Biochemist: What surface does this 77-residue minibinder cover on its target, gamma-glutamylcyclotransferase from Hyphomicrobiales?

The target sequence is: MLYFAYGSNMHEADMARRCPGARVCGVARLDHHLIFINSEGYVAVGGTPGRSVHGVVWRLTARHVAVLDRYECVDRGLYRKRMLPVRLNGQTVMALVYAAGAIAEGQRPLSDHFRRAVRASALAWNLPPVYIARLDRLARNGFRR

The starting binder is: MKEAINLVQSFFSNNGIEFPYKYLEPIFKLADGMPDKTEAKKLLDAIKAGKSFEEVIVAFAAFNDAVTEDQKEKEAQ

Folding the sequences together gives this model.
Amino acid sequence: MLYFAYGSNMHEADMARRCPGARVCGVARLDHHLIFINSEGYVAVGGTPGRSVHGVVWRLTARHVAVLDRYECVDRGLYRKRMLPVRLNGQTVMALVYAAGAIAEGQRPLSDHFRRAVRASALAWNLPPVYIARLDRLARNGFRR
Amino acid sequence: MKEAINLVQSFFSNNGIEFPYKYLEPIFKLADGMPDKTEAKKLLDAIKAGKSFEEVIVAFAAFNDAVTEDQKEKEAQ
Repeated sequence: MLYFAYGSNMHEADMARRCPGARVCGVARLDHHLIFINSEGYVAVGGTPGRSVHGVVWRLTARHVAVLDRYECVDRGLYRKRMLPVRLNGQTVMALVYAAGAIAEGQRPLSDHFRRAVRASALAWNLPPVYIARLDRLARNGFRR
Repeated sequence: MKEAINLVQSFFSNNGIEFPYKYLEPIFKLADGMPDKTEAKKLLDAIKAGKSFEEVIVAFAAFNDAVTEDQKEKEAQ
């Protein structure tokens, strides 16, 4: 199953530890969504016409999905699992996305782990510079309150 | 075609994954236009046979890959 990661699961070393044997497919774009900071200090995505989220697609097993469900706190309703179209290597593919469950946008600082992993991963994957600037603004605004 | 789409949508919903009909329908329309329907048949047969979540998502990945590869070949013309 294809999985679109836009947060800490873009980080290859962390993903290899969480989901051993998961295979990367490449950089992708989720259209008509906006990235924001939820009430727990992690990024989430919500439906927003004309906006885009950049990330990485992985190929997962059912066991990997079960592991990620626990990490994303699906049981608590922080995220919901959706199959969404993403642009990958010039093609539209269906991928699993952990989208915002209830919109719990807050003025909480981004976690240090998330800030380091997400920004570093965005640079390592060569995500668009304007998108990386968006992530930097998000980190500053959440950090600054 | 509607029966096939509903079968796949219900399978994902039963496993806690929302798969909007509006995204599933175009994939099946593309698959219907393909000469090779092997992966679509394998997917639907796996669901009808009550195969595990792992078995069905493997079949869905193969189906999704087949549709994607067909689109890539057509765009390369």

Structural biologist: Mostly a set of strands. Target residues M83 and M94 form a hydrophobic patch, with the basic run R80, K81 and R82 beside it. The site also takes in R59, Q91 and, on a helix, A62. All the structures and binding outcomes here are computed, not measured.

Biochemist: Let's call the best design so far the template, and make each variant from it. What happens with the binder swaps F12→I and Q71→Y?

Structural biologist: Predicted affinity falls sharply. In the template, F12 in the binder's first helix rests against target M1 and M83, while Q71 in helix 4 only grazes target Q91 and T92. The variant cannot be placed reliably, so there are no new contacts to read, and this pair alone cannot tell us which swap is responsible.

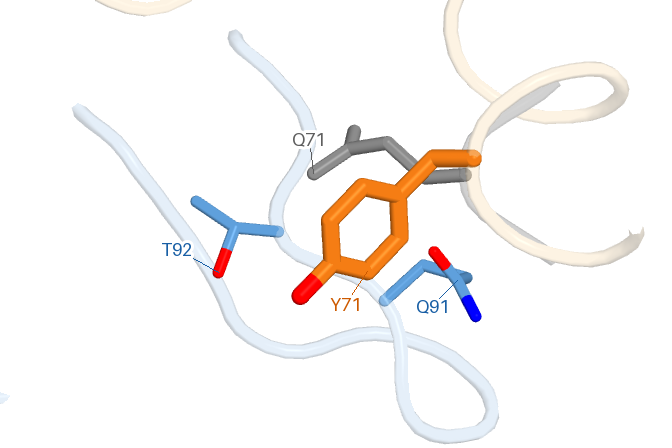
Binder swap Q71→Y near target Q91 and T92, with the old side chain gray, the new one orange and target residues blue. Throughout, dashed lines are the polar contacts of just the one model drawn; the text counts only contacts that most of the models share.

Biochemist: What about F60→R with Q71→L, both in helix 4?

Structural biologist: That variant is predicted to bind worse. Binder position 60 trades a faint contact with target M83 for one with R59, and position 71 now brushes M94 instead of Q91 and T92. Binder I27 also loses its packing against M94. An arginine near the target's R59 may be repelled, though the two swaps aren't separated.

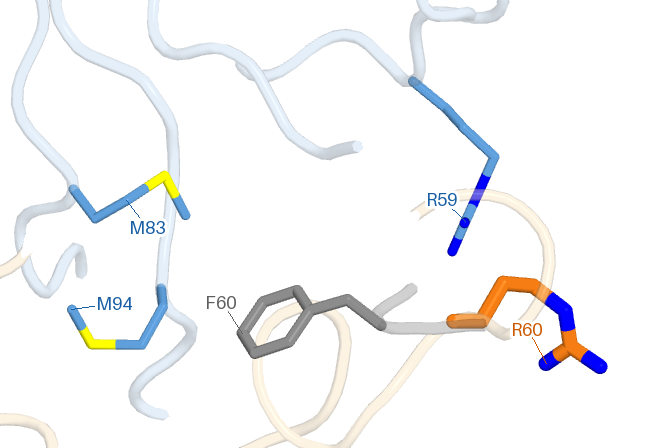
Binder swap F60→R with target R59, M83 and M94.

Biochemist: And Y23→H together with T68→V?

Structural biologist: A predicted gain, so this becomes the template. In helix 2, binder Y23 lies against target L84, P85 and M94, and the smaller histidine keeps the latter two. In helix 4, valine meets target Q91 just as threonine does. Replacing a hydroxyl with a methyl may make that position easier to bury, but the contacts don't explain the gain or assign it to either swap.

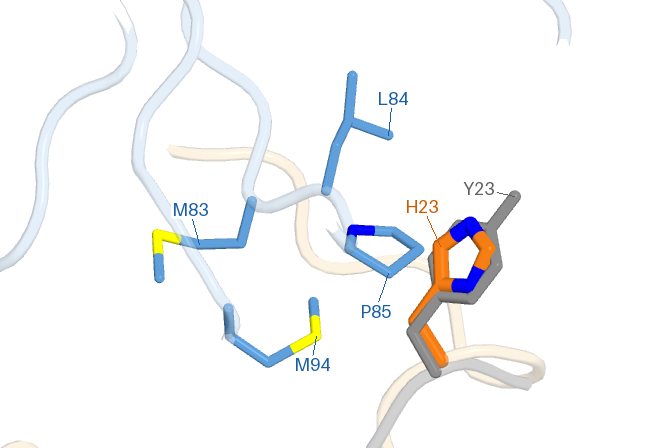
Binder swap Y23→H with target M83, L84, P85 and M94.

Biochemist: In the loop after helix 1, how do I17→E and F19→Y fare?

Structural biologist: Predicted binding is much weaker. In the template, binder I17 lies along target K81, R82 and M83, and F19 covers M83 and M94. The variant sits differently: E17 forms salt bridges with target R51 and R134, while Y19 contacts T48 and P49 and hydrogen-bonds to the P49 backbone. Adding a charge and a hydroxyl probably spoils the loop's fit to the hydrophobic patch.

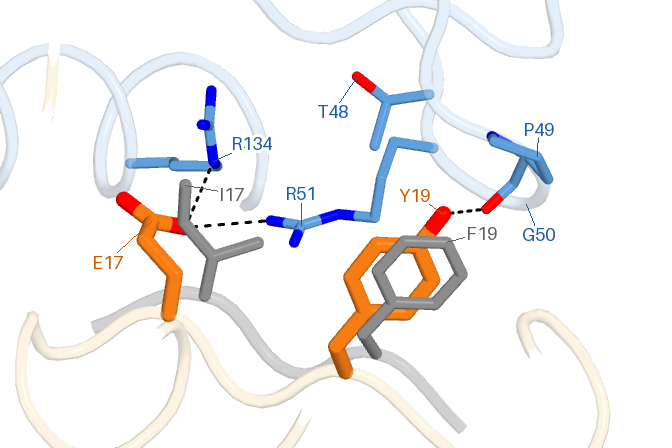
Binder swaps I17→E and F19→Y with target T48, P49, G50, R51 and R134.

Biochemist: What does P20→E do on its own, in the same loop?

Structural biologist: Predicted affinity rises, and the template takes on E20. The proline only skims target R82 and M83, whereas glutamate makes a salt bridge with R82. Elsewhere, binder E18 gains packing against R80, and F60 against M83 and M94, although H23 loses M94. Pairing another acid with the target's basic strand is the likeliest reason.

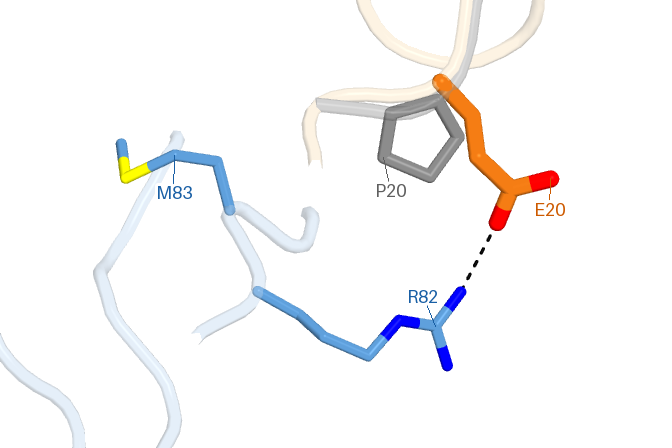
Binder swap P20→E with target R82 and M83.

Biochemist: How about G33→A in helix 2?

Structural biologist: Predicted binding is essentially unchanged. Neither residue makes a lasting contact with the target, and the loss of binder F60's contact with target M83 has no evident cost. Alanine generally suits a helix better than glycine, but no benefit shows here, and the template keeps G33.

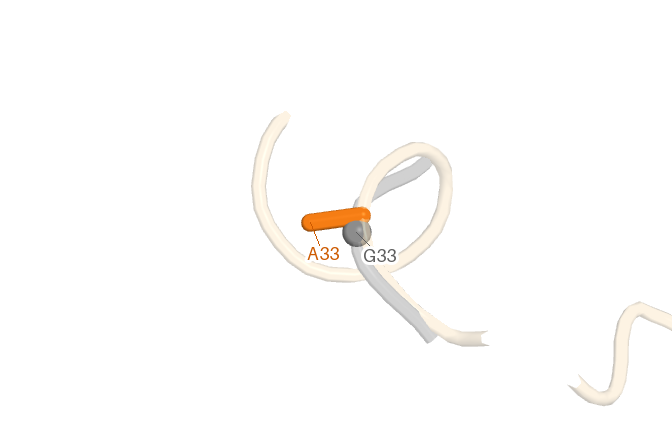
Binder swap G33→A, with no target residue close enough to be drawn.

Biochemist: Back at binder position 20, what comes of E20→Y?

Structural biologist: A large predicted loss. Tyrosine leans on target R82 but cannot make the salt bridge. Binder N64 also loses its hydrogen bond to the target's M94 backbone, and packing goes between E18 and R80 and between F60 and M83. New contacts from binder I17 to L96 and H23 to M94 don't compensate. With proline also behind glutamate, this position seems to favor negative charge.

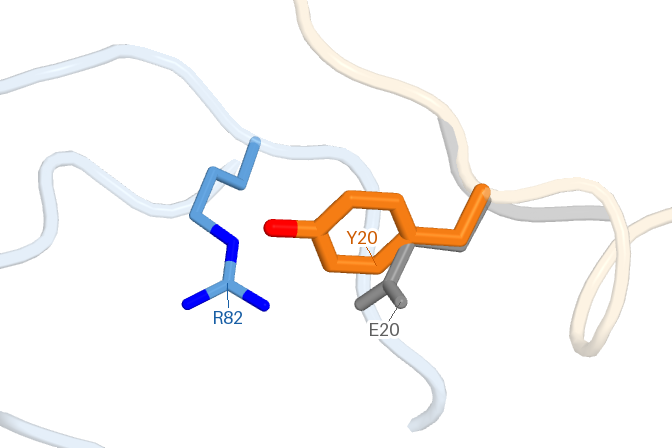
Binder swap E20→Y with target R82.

Biochemist: Suppose the loop gets I17→T and F19→M.

Structural biologist: Predicted binding is reduced. Threonine still reaches target K81, R82 and M83, but methionine touches only M83, where phenylalanine spans M83 and M94. Binder F53 also comes away from target A62. Less hydrophobic coverage is a plausible cause, and either swap could contribute.

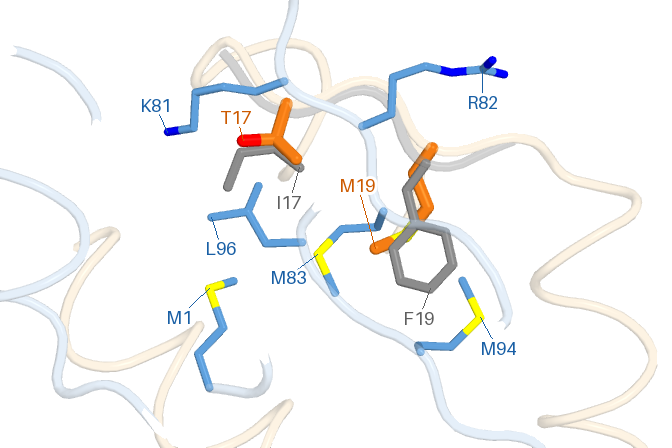
Binder swaps I17→T and F19→M with target M1, K81, R82, M83, M94 and L96.

Biochemist: What about V68→S and Q71→H along helix 4?

Structural biologist: The pair is predicted to bind worse. In the current template, binder V68 sits against target Q91 and V93. Serine hardly reaches Q91, and H71 gives up glutamine's light contacts with Q91 and T92. Binder F60 leaves both target methionines and N64 loses its hydrogen bond, though I17 gains L96 and H23 gains M94. A small polar residue at 68 may seat the helix less well, but it isn't tested alone.

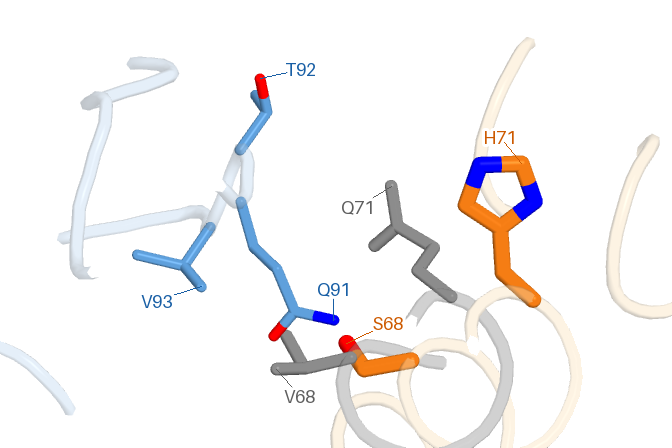
Binder swaps V68→S and Q71→H with target Q91, T92 and V93.

Biochemist: And the loop swaps G16→E and F19→Y?

Structural biologist: Predicted affinity drops steeply. Binder position 16 just brushes target K81 either way, with no salt bridge from the new acid. Y19 loses M94 and scarcely meets M83. Helix 4 gains contacts around target T61, A62 and V65, while binder E18 loses packing against R80, and V68 against V93. I suspect the tyrosine hydroxyl fits poorly against the methionines, but removing glycine could also strain the loop.

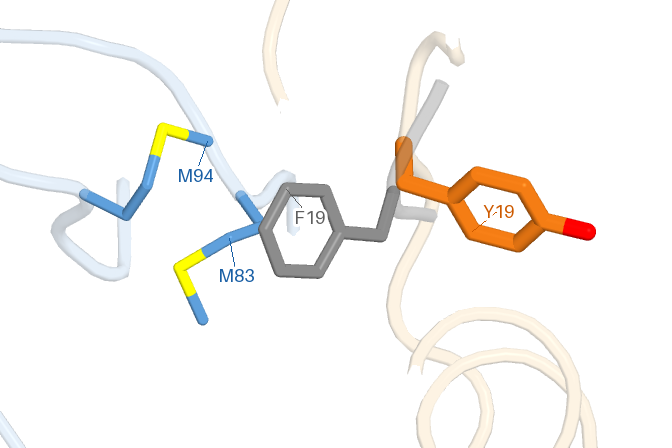
Binder swap F19→Y with target M83 and M94.

Biochemist: What follows from N64→H with E73→R, in helix 4?

Structural biologist: Predicted binding is stronger, and both swaps enter the template. Histidine keeps the hydrogen bond to the target's M94 backbone and adds packing against V93 and M94. Binder H23 regains M94, while F60 loses both methionines. Position 73 has no stable target contact before or after, so H64 looks the likelier contributor, though this pair doesn't prove it.

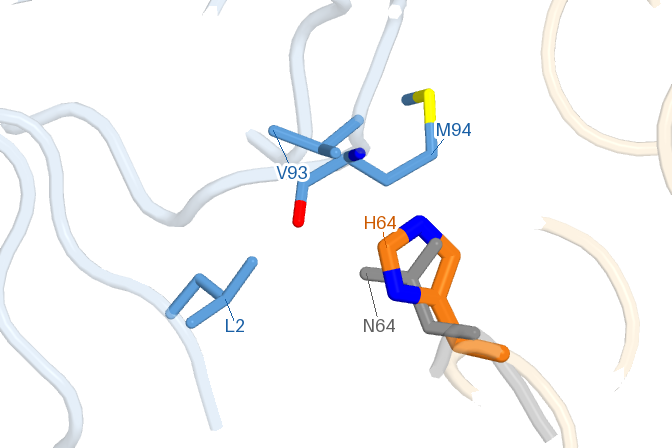
Binder swap N64→H with target L2, V93 and M94.

Biochemist: What does F12→I do by itself on this template?

Structural biologist: It is predicted to bind far worse. Binder F12 contacts target M83, whereas isoleucine makes no consistent contact, and binder F53 and I57 both lose target A62. That suggests F12→I could account for much of the earlier loss alongside Q71→Y.

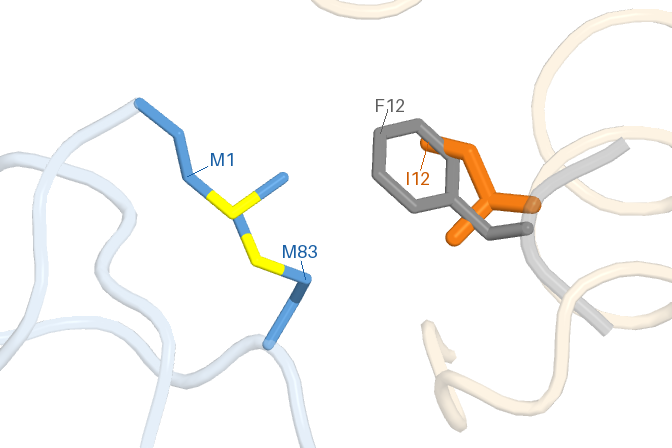
Binder swap F12→I with target M1 and M83.

Biochemist: And F12→M?

Structural biologist: Predicted affinity stays about level, and the template keeps F12. Methionine also lacks a consistent target contact, so losing M83 cannot by itself explain the isoleucine result. Perhaps isoleucine, which branches close to the backbone, disturbs how the binder's helices pack, while flexible methionine fills the space more as phenylalanine does.

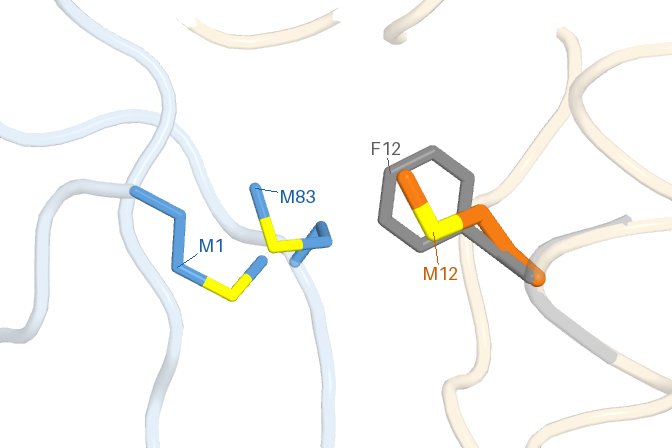
Binder swap F12→M with target M1 and M83.

Biochemist: How does H64→Q with R73→E compare?

Structural biologist: There is no real predicted change, so H64 and R73 stay. Glutamine makes the same backbone hydrogen bond and the same contacts with target V93 and M94, although binder I27 loses M94 and V68 loses V93. This variant differs from the previous template only at 64, which supports crediting that position for the earlier gain. Both histidine and glutamine seem to reach further than asparagine.

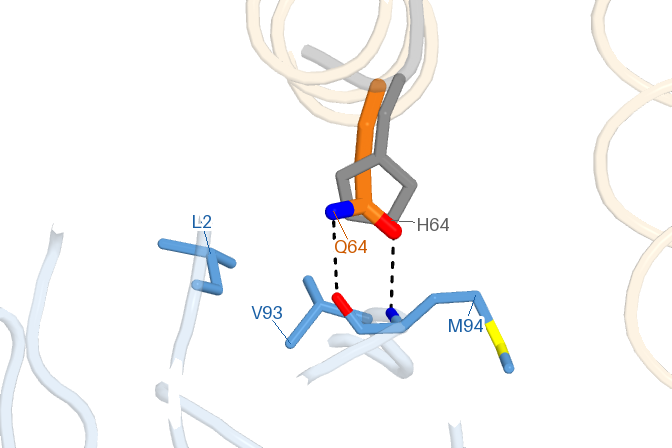
Binder swap H64→Q with target L2, V93 and M94.

Biochemist: What about shortening a loop acid, with E18→D?

Structural biologist: Predicted binding is about the same, and E18 remains in the template. Binder E18 forms salt bridges with target R80 and R82, and its backbone hydrogen-bonds to the backbones of K81 and M83. Aspartate keeps those hydrogen bonds, along with the bridge and packing to R82. It loses the R80 bridge, which therefore looks dispensable.

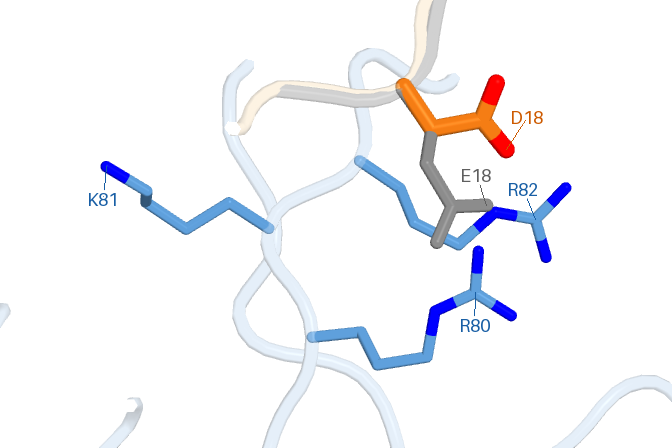
Binder swap E18→D with target R80, K81 and R82.

Biochemist: And E18→P?

Structural biologist: Predicted binding is greatly reduced, and no dependable bound arrangement emerges. Proline has neither the charge for the target's arginines nor the backbone NH used in pairing with its strand, and it restricts the loop's shape. Any of these could matter.

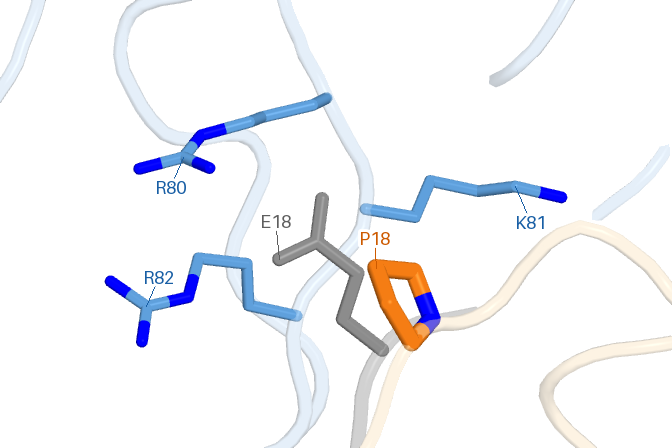
Binder swap E18→P with target R80, K81 and R82.

Biochemist: What happens with E18→R plus F19→Y?

Structural biologist: A large predicted loss, with the binder's placement too uncertain to read contacts. Arginine would put a positive charge where E18 pairs with target R80 and R82, and tyrosine would bring a hydroxyl to M83 and M94. Every variant containing F19→Y fares far worse, but it always comes with another swap, so its share is unknown.

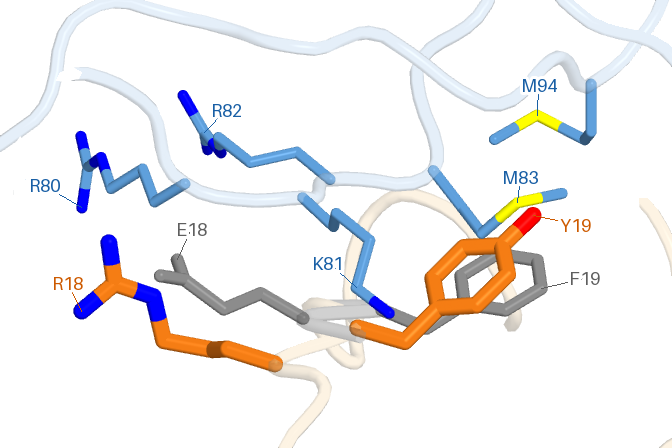
Binder swaps E18→R and F19→Y with target R80, K81, R82, M83 and M94.

Biochemist: Which design comes out best overall?

Structural biologist: The template carrying P20→E, Y23→H, N64→H, T68→V and E73→R. It is predicted to bind far better than the starting design, and its interface is modelled with confidence.

Its sequence is: MKEAINLVQSFFSNNGIEFEYKHLEPIFKLADGMPDKTEAKKLLDAIKAGKSFEEVIVAFAAFHDAVVEDQKRKEAQ

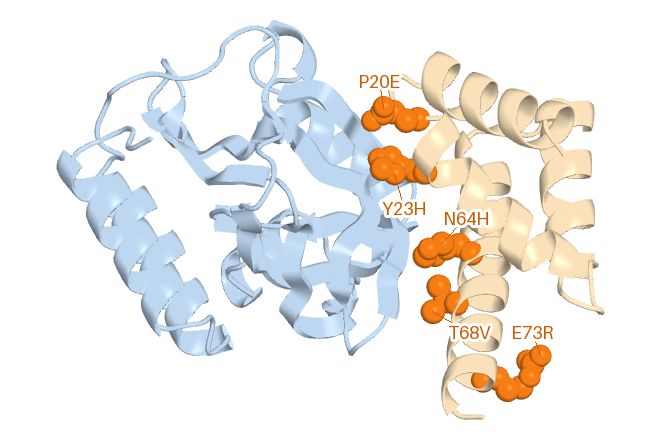
The whole final complex, with the target pale blue, the binder pale orange and side chains that differ from the start as orange spheres.

Biochemist: So what does this target want from a binder?

Structural biologist: The predictions favor a loop that pairs its backbone with target K81 and M83 and matches both kinds of chemistry there. That means hydrophobic binder residues at 17 and 19, with phenylalanine spanning target M83 and M94, and acids facing R82: glutamate or aspartate at 18, and glutamate at 20. At binder position 12, phenylalanine or methionine serves.

On helix 4, they favor histidine or glutamine at 64, to hydrogen-bond to the target's M94 backbone while packing against V93 and M94. Binder V68 and H23 are favored as a pair. The model also has binder I27 on M94, F53, E54 and I57 around A62, D65 bridging to R59, and K72 and E75 at Q91, though no swap tests these.

The predictions argue against isoleucine at 12, proline at 18 and tyrosine at 20. Less certainly, since the evidence comes from paired swaps, they disfavor tyrosine or methionine at 19, polar residues at 17, serine at 68, and arginine at 18 or 60, where it would face the target's own arginines.